# Swapping residues in a nanobody against a ParE-like toxin

The binder covers a surface formed by the target's opening strand and the helices beside it, where hydrophobic side chains lie among acidic and basic ones. The target is a bacterial ParE-like toxin domain-containing protein.

Target sequence: MKIARTRSFKKEYEKLEVMMRDAVDKKLILLLKNSRHPSLRFKKVKGHAGIWEISITMHYRLLLLIEDNCYTMLRIGTHDILNKI

Starting nanobody: DVQLVESGGGSVQAGGSLRLSCAASGKTFSIYTMGWFRQAPGKEREGVAAGSRDDGDTYYADSVKGRFTVSLDNAENTVYLQMNSLKPEDTALYYCAASRIFSTLFNRPEAYDYWGQGTQVTVSS

This is the structural model for those sequences.
């Protein structure tokens, strides 16, 4: 599996504080190493076919699309990012 | 998977130059970032420079800005480190590293999936 990102995700990631960017990086490494790890809390997003969510922290979520051999990072933010899609 | 092989290390006098190379082989299409770390005896490994393969952005430690230049040859899956105006404090084992994730935190070893064995750089006064 490889990782790709949207322009929106790149902008959102770059606005994060250092500690949050570090947390994102650690979860992406874990996603590539073991996508079934419980701490990811990997789940489908209801009402949005093909979109999945992982938890970065208690409040921060990362939305991604899964295709073939690629995770495409769509959004990163607080759990209310589902209201923006 | 991905293998990284460094070359170009050696001994030079202060003020001199060296060019390090690192060739990646294997499943290299998944690599986002290639970069360089160094470790001197009794010190923590520190990030030196890195380049992004997808947008060409480069990152440098403050201690090497203006003296070192990182560049990538995506066709050859190779990263270079041009080291100019070398100082004795640049003496270290230099490691090539590669990452499957993108990160602006280029100096974090934990973000890198693959590591070379290192090449020694020694700068005498």
């Amino acid at each position: 599996m490889k990782i790709a990102r949207t322009r929106s995700f790149k902008k959102e990631y770059e606005k994060l504080e250092v500690m949050m960017r570090d947390a994102v990086d650690k979860k992406l490494i874990l996603l590539l190493k073991n996508s079934r790890h419980p701490s990811l809390r990997f789940k489908k997003v209801k009402g949005h076919a093909g979109i999945w969510e992982i938890s970065i922290t208690m409040h921060y979520r990362l939305l991604l699309l899964i295709e073939d051999n690629c995770y495409t990072m769509l959004r990163i933010g607080t759990h209310d990012i589902l209201n923006k899609i | 998977d991905v293998q990284l092989v460094e070359s170009g290390g050696g001994s030079v006098q202060a003020g001199g130059s060296l060019r390090l190379s690192c060739a990646a082989s294997g499943k290299t299409f998944s690599i986002y970032t290639m970069g360089w770390f160094r470790q001197a005896p009794g010190k923590e490994r520190e990030g030196v420079a890195a380049g992004s393969r997808d947008d060409g952005d480069t990152y440098y430690a403050d201690s090497v800005k203006g003296r070192f230049t990182v560049s990538l040859d995506n066709a050859e899956n190779t990263v270079y480190l041009q080291m100019n105006s070398l100082k004795p404090e640049d003496t270290a084992l230099y490691y090539c590293a590669a990452s499957r994730i993108f990160s602006t935190l280029f100096n974090r070893p934990e973000a890198y999936d693959y590591w070379g064995q290192g090449t020694q750089v020694t700068v005498s006064s």

All structures and binding effects here are computed by a model, not measured. Numbering runs sequentially along each chain, with no antibody scheme, and residues are the binder's unless assigned to the target. Each variant is made from and compared with the incumbent, the best design so far.

## D to F at position 54, R to N at position 108

Q: What follows from removing a charge in both CDR2 and CDR3?

A: The variant comes out far behind in the prediction, and the model cannot place it reliably. In the incumbent, D54 forms a salt bridge with target R5, and R108 with target D22. Neutral replacements cannot form these bridges, so either loss may matter.

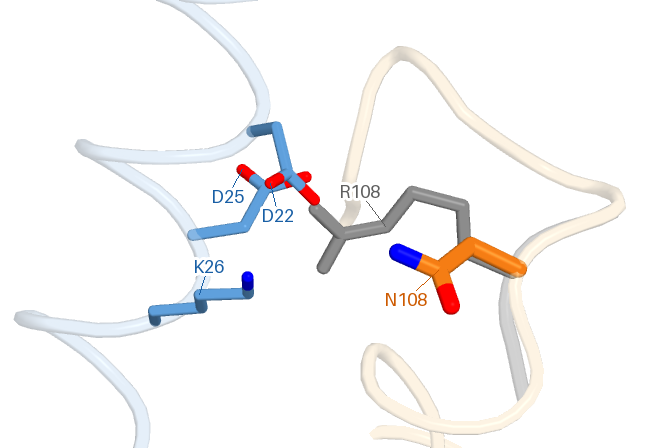
R to N at position 108, overlaid on the earlier pose near target D22, D25 and K26, with the old side chain gray, the new orange and target residues blue. Here and below, any dashes link polar atoms that lie close in one sampled model; the text goes by what most predictions agree on, which may be fewer bonds.

## F to D at position 102, R to Y at position 108

Q: How does CDR3 respond to trading a ring for an acid and a base for a ring?

A: Predicted binding is much weaker, with no dependable docking. F102 normally rests against target I3, R5 and Y13. Aspartate probably suits that partly hydrophobic spot poorly, though the variant also gives up R108's pairing with target D22.

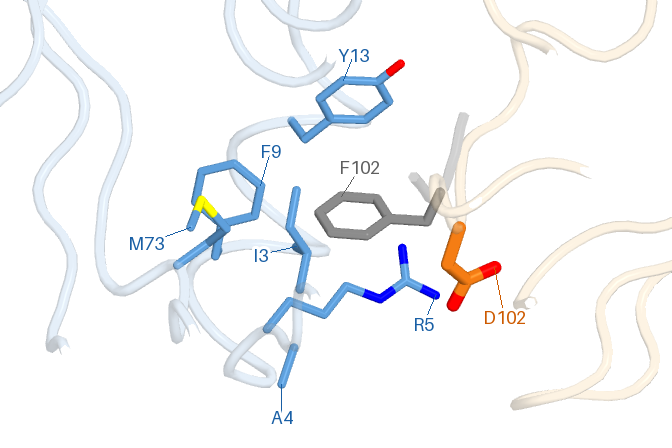
F to D at position 102, overlaid on the earlier pose near target I3, R5, F9 and Y13.

## F to L at position 29, D to P at position 54

Q: What do leucine in CDR1 and proline in CDR2 do?

A: The variant scores below the incumbent, and its placement is uncertain. F29 lies against target K2, while D54 pairs with target R5. Proline removes that charge and constrains the backbone, but its effect cannot be separated from leucine's.

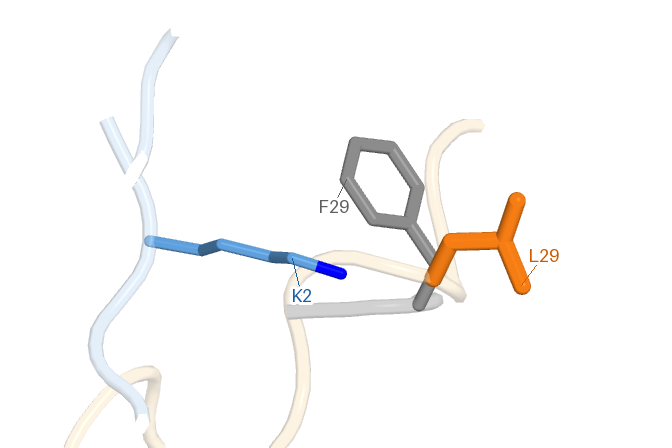
F to L at position 29, beside target K2.

## I to F at position 101

Q: How does a larger hydrophobic residue fare here in CDR3?

A: It is predicted to destabilize the complex severely, leaving the binding mode unresolved. I101 nestles against target D25, L28 and I29 on a helix. Since both side chains are hydrophobic, the ring's size or shape is the likely problem.

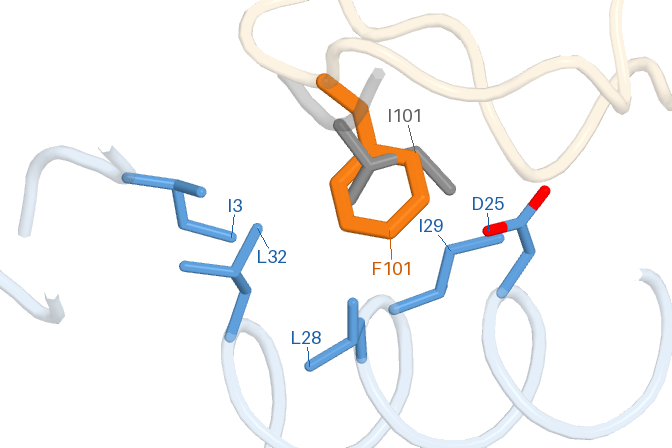
I to F at position 101, among target I3, D25, L28, I29 and L32.

## Y to I at position 32

Q: What happens when this CDR1 aromatic becomes aliphatic?

A: The variant comes out ahead in the prediction and becomes the incumbent. Y32 touches target I3 and hydrogen-bonds to its backbone, whereas I32 keeps only the packing. A compact hydrophobic group may fit this strand well enough to outweigh the lost bond.

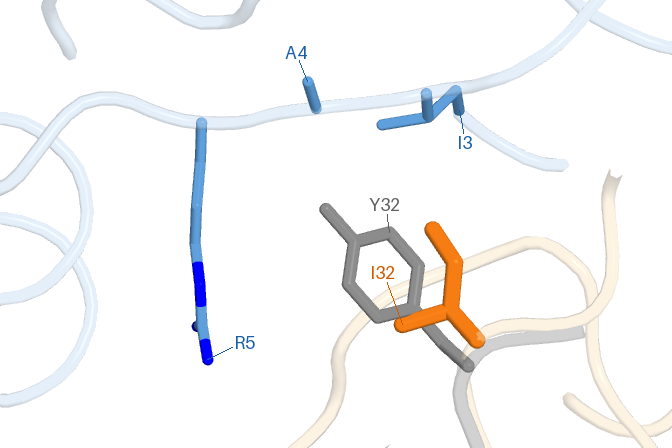
Y to I at position 32, beside target I3, A4 and R5.

## R to T at position 100

Q: What does shortening this CDR3 side chain do?

A: Predicted binding is far weaker, and no trustworthy arrangement emerges. R100 leans on target L32 and has no salt bridge to the target. Arginine's long hydrocarbon stem may supply a contact beyond threonine's reach.

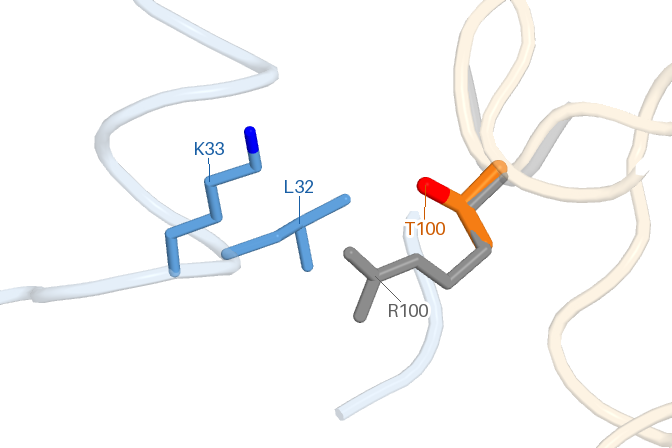
R to T at position 100, overlaid on the earlier pose near target L32 and K33.

## I to W at position 32, L to K at position 105

Q: How do more bulk in CDR1 and a new charge in CDR3 compare?

A: They score far below the incumbent, with the docking in doubt. I32 contacts target I3, and L105 lies along target R21 and D22. Tryptophan might crowd the strand, or lysine might be repelled by target R21.

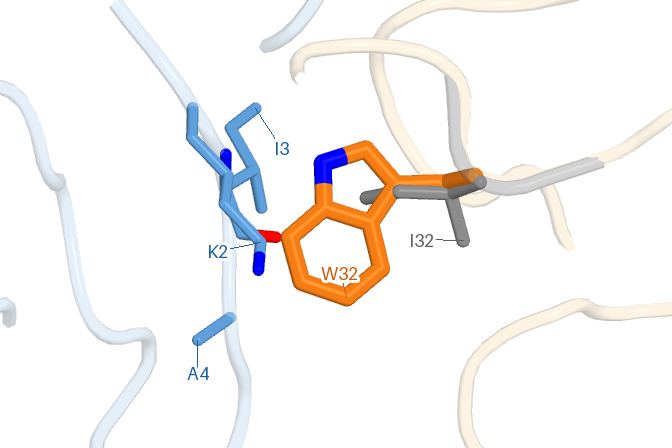
I to W at position 32, overlaid on the earlier pose near target K2, I3 and A4.

## S to R at position 30, S to R at position 103

Q: What if serines in CDR1 and CDR3 both become arginine?

A: The prediction puts this variant far behind and cannot settle its position. S30 only grazes target M1 and K2, while S103 hydrogen-bonds to target D25. Although arginine could pair with that acid, room may be short, and R30 could repel target K2.

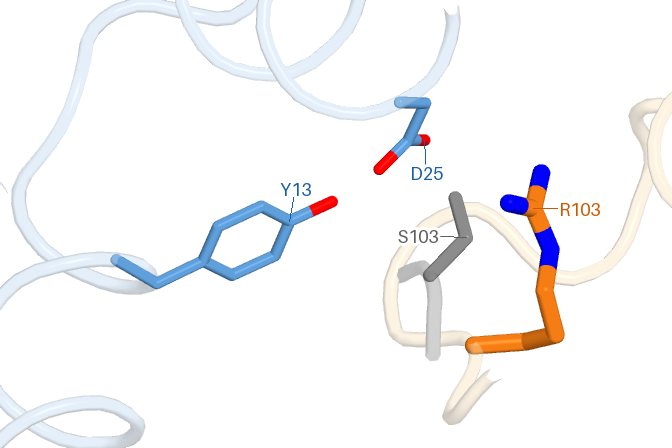
S to R at position 103, beside target Y13 and D25.

## D to S at position 54, T to F at position 104

Q: How do a serine in CDR2 and an extra ring in CDR3 fare?

A: Predicted binding is much weaker. T104 touches target Y13 and hydrogen-bonds to target R21; in a repositioned binder, F104 instead meets target I3, R5, F9, L28 and M73. D57 and Y59 now engage target R5, but position 54 loses it, D55 loses its salt bridges and F29 leaves target K2. The added packing apparently does not compensate.

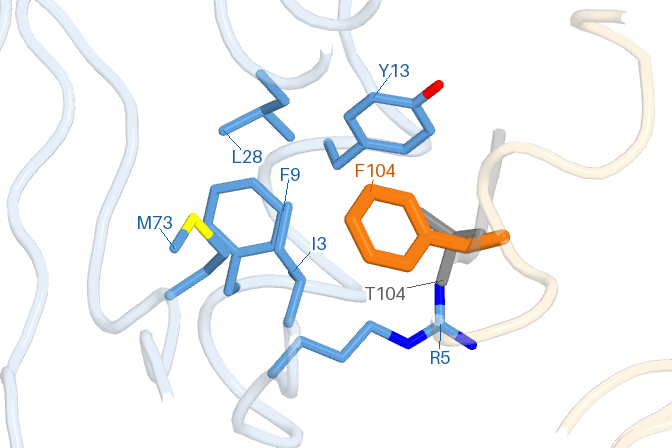
T to F at position 104, with the old binder overlaid on the new pose near target I3, R5, F9, L28 and M73.

## S to A at position 103, T to S at position 104

Q: What comes of trimming these CDR3 neighbours?

A: The variant scores above the incumbent and replaces it. A103 gives up the hydrogen bond to target D25, while S104 stays against target Y13 and hydrogen-bonds to target R5 instead of R21.

The binder also moves. I32 reaches target A4, and D57 and Y59 engage target R5, while F29 leaves target K2, D54 releases target R5 and D55 releases target K10. Smaller side chains may permit a closer fit, though neither swap is isolated.

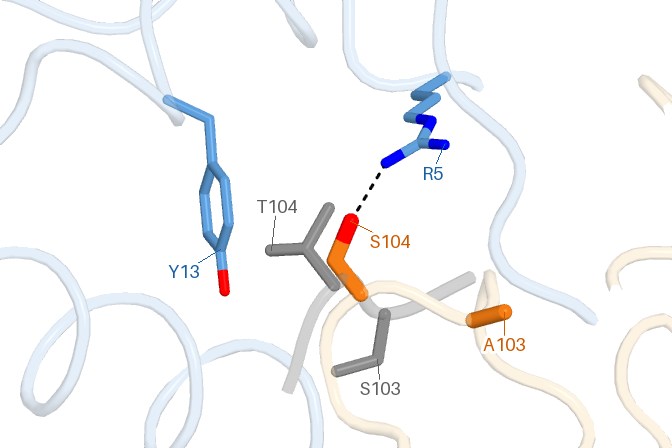
S to A at position 103 and T to S at position 104, with the old binder overlaid on the new pose near target R5 and Y13.

## D to E at position 54, L to Y at position 105

Q: What do a longer CDR2 acid and a CDR3 tyrosine do?

A: They are predicted to destabilize the complex greatly. D54 now only brushes target A4, whereas E54 pairs with target R5, which D57 and Y59 lose. Y105 abandons leucine's contacts with target D25 and I29 for hydrogen bonds to target R21 and the V18 backbone. The new bonds seem to displace more useful contacts.

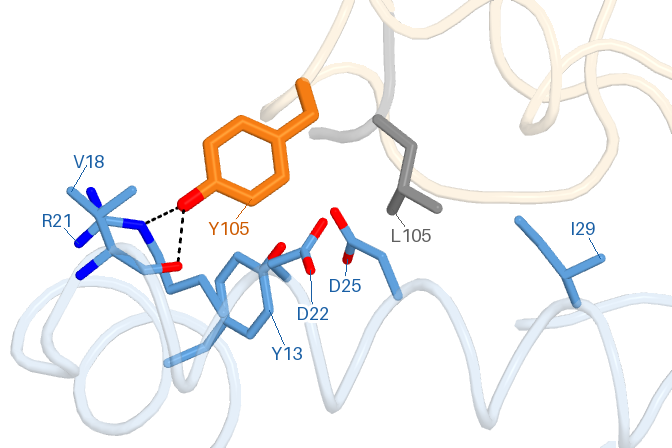
L to Y at position 105, among target V18, R21, D25 and I29.

## S to G at position 30, L to A at position 105

Q: How does the binder fare with less bulk in CDR1 and CDR3?

A: It comes out far behind in the prediction. Position 30 skims target K2 either way, but A105 loses target I29 and scarcely reaches target D25. Several starting contacts return as D57 and Y59 release target R5. Leucine may help hold the newer orientation, though glycine could also loosen CDR1.

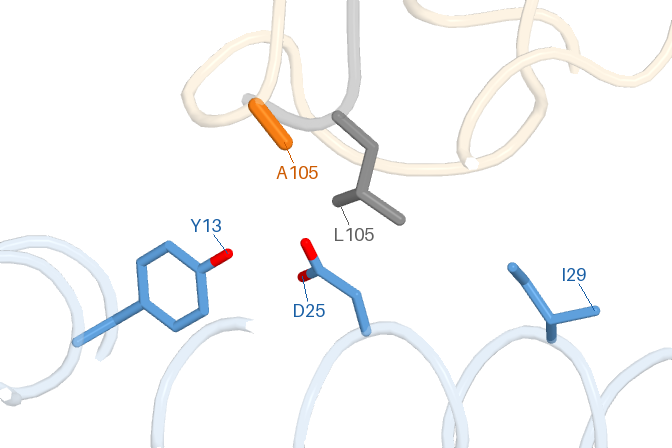
L to A at position 105, near target Y13, D25 and I29.

## D to L at position 57, Y to M at position 59

Q: What if these polar CDR2 residues turn hydrophobic?

A: Predicted binding is far weaker, and the model finds no convincing placement. D57 forms salt bridges with target R5 and K10, and Y59 hydrogen-bonds to target R5. The replacements presumably leave this basic patch short of partners.

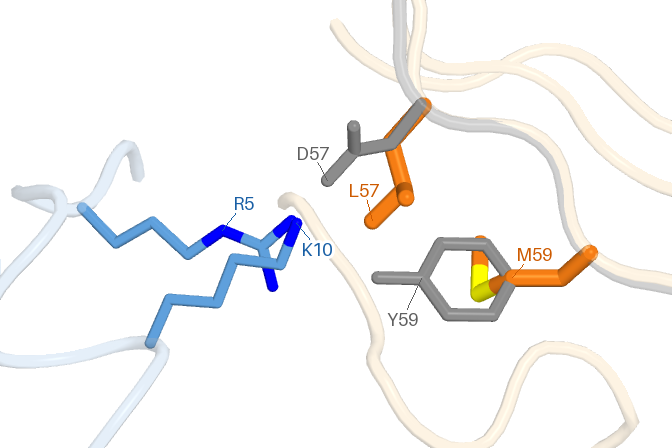
D to L at position 57 and Y to M at position 59, overlaid on the earlier pose near target R5 and K10.

## R to Y at position 108

Q: What does this CDR3 swap do on its own?

A: It scores far below the incumbent. R108 forms salt bridges with target D22 and D25. Y108 still lies against target D25 but offers only a hydrogen bond to target D22, and S104 loses target R5. These acids appear to favor a positive partner.

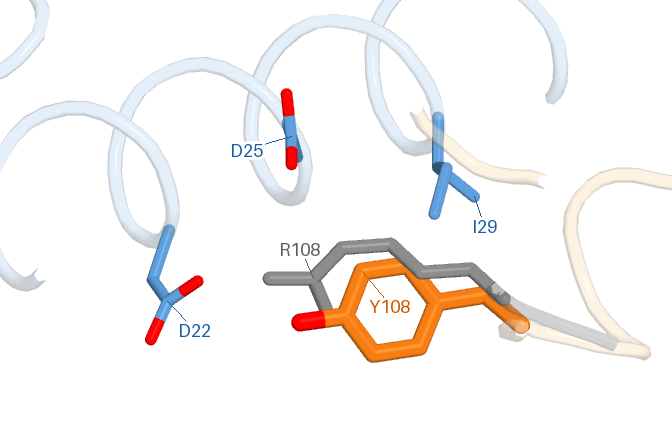
R to Y at position 108, beside target D22, D25 and I29.

## F to A at position 102, A to M at position 111

Q: What results from moving bulk along CDR3?

A: A large destabilization is predicted. A102 keeps the backbone hydrogen bond to target I3 but loses the ring's packing against target I3, F9 and L28. M111 retains target I29 and adds target D25, while D57 and S104 lose target R5. The missing ring is a plausible, though unisolated, cause.

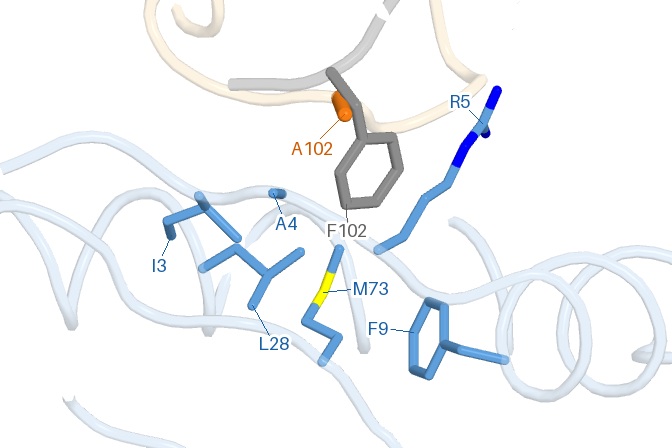
F to A at position 102, among target I3, R5, F9 and L28.

## L to I at position 105, R to H at position 108

Q: How do these related side chains perform in CDR3?

A: The variant scores far below the incumbent. I105 keeps target D25 but loses target I29. H108, shorter than arginine and mostly neutral, forfeits the salt bridges to target D22 and D25. Both shape and charge may contribute.

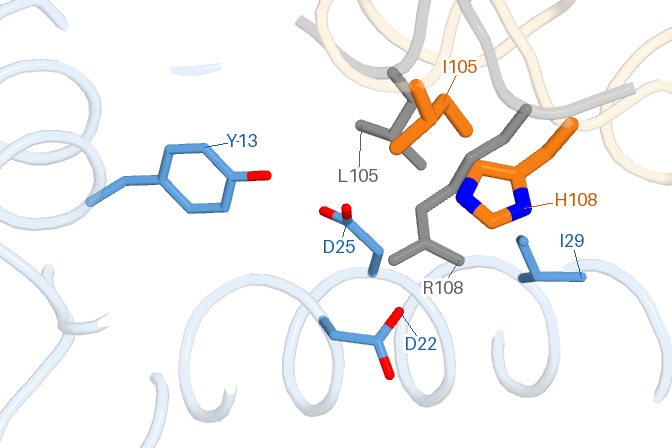
L to I at position 105 and R to H at position 108, near target D22, D25 and I29.

## Y to D at position 59, F to Y at position 102

Q: What do an acid in CDR2 and an added hydroxyl in CDR3 bring?

A: Predicted binding is much weaker. D59 loses the hydrogen bond to target R5, perhaps being too short despite its favorable charge. Y102 retains most of the ring's packing but loses target A4 and the backbone bond to target I3. Either swap could be responsible.

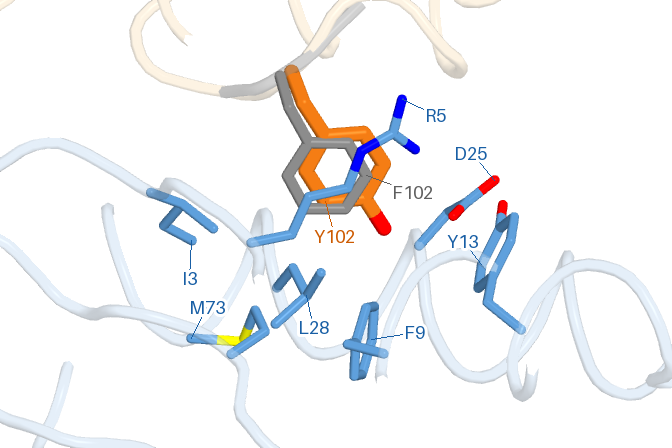
F to Y at position 102, among target I3, R5, F9, L28 and M73.

## Y to F at position 59

Q: What does removing just this CDR2 hydroxyl do?

A: The variant falls far behind in the prediction. Y59 hydrogen-bonds to target R5, whereas F59 has no lasting contact, and S104 loses its bond to that arginine too. The hydroxyl may hold target R5 in place for other partners.

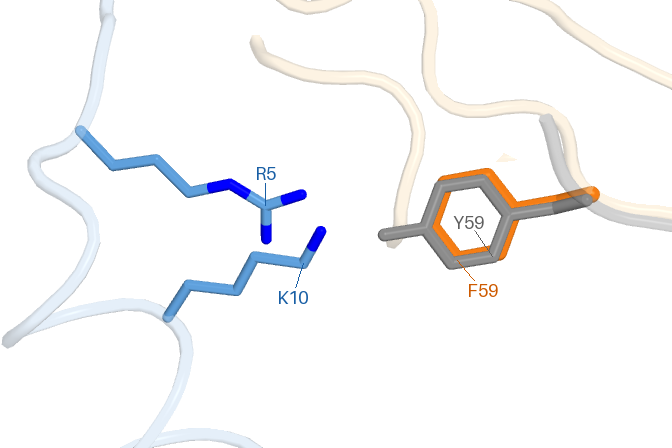
Y to F at position 59, near target R5 and K10.

## S to D at position 104, P to R at position 109

Q: How does CDR3 fare with an added acid and an added base?

A: Predicted binding is stronger, making this the incumbent. Where S104 hydrogen-bonds to target R5, D104 forms salt bridges with target R5 and K10 and still touches target Y13, despite lying near the like-charged target E14. D57 gains target R7 and Y59 gains target K10, while L105 and E110 lose target I29.

Charge pairing is the likely explanation. Neither P109 nor R109 consistently touches the target, but an effect on loop shape cannot be excluded.

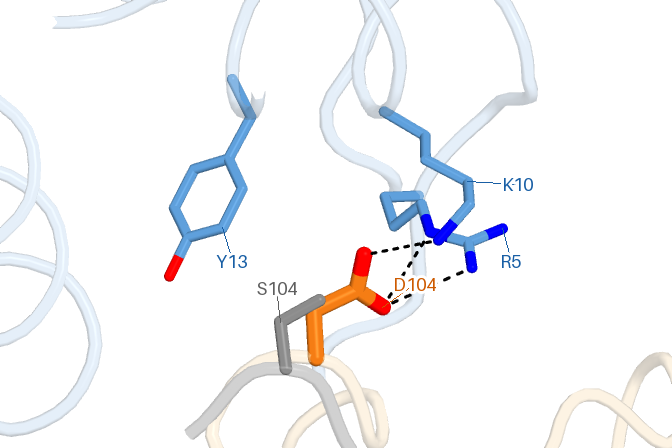
S to D at position 104, beside target R5, K10 and Y13.

## The resulting design

The best design overall carries Y to I at position 32, S to A at position 103, T to D at position 104 (by way of serine) and P to R at position 109. It scores far above the start, and its interface is predicted with confidence.

Final nanobody: DVQLVESGGGSVQAGGSLRLSCAASGKTFSIITMGWFRQAPGKEREGVAAGSRDDGDTYYADSVKGRFTVSLDNAENTVYLQMNSLKPEDTALYYCAASRIFADLFNRREAYDYWGQGTQVTVSS

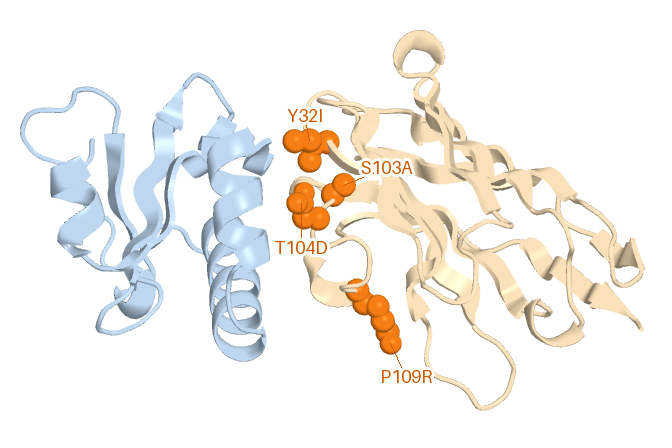
The whole final complex, with the target pale blue, the binder pale orange and side chains that differ from the start as orange spheres.

## What this target wants

The predictions favor acids and a tyrosine hydroxyl facing the basic patch of target R5, R7 and K10, supplied by D55, D57, Y59 and D104. At target D22 and D25, they favor the long, positive R108.

Between these patches, they favor closely fitted packing. F102 covers target I3, A4, R5, F9 and L28 and joins the target strand through a backbone hydrogen bond. I101 meets target I3, I29 and L32, and R100 lies along target K2 and L32. The compact I32 sits against target A4, and L105 against target D25.

The single swaps argue against a ring at position 101, a short side chain at 100, loss of the hydroxyl at 59 and loss of charge at 108. With less certainty, the paired swaps argue against replacing F102 or L105 and against bulky residues at 32, 103 or 104.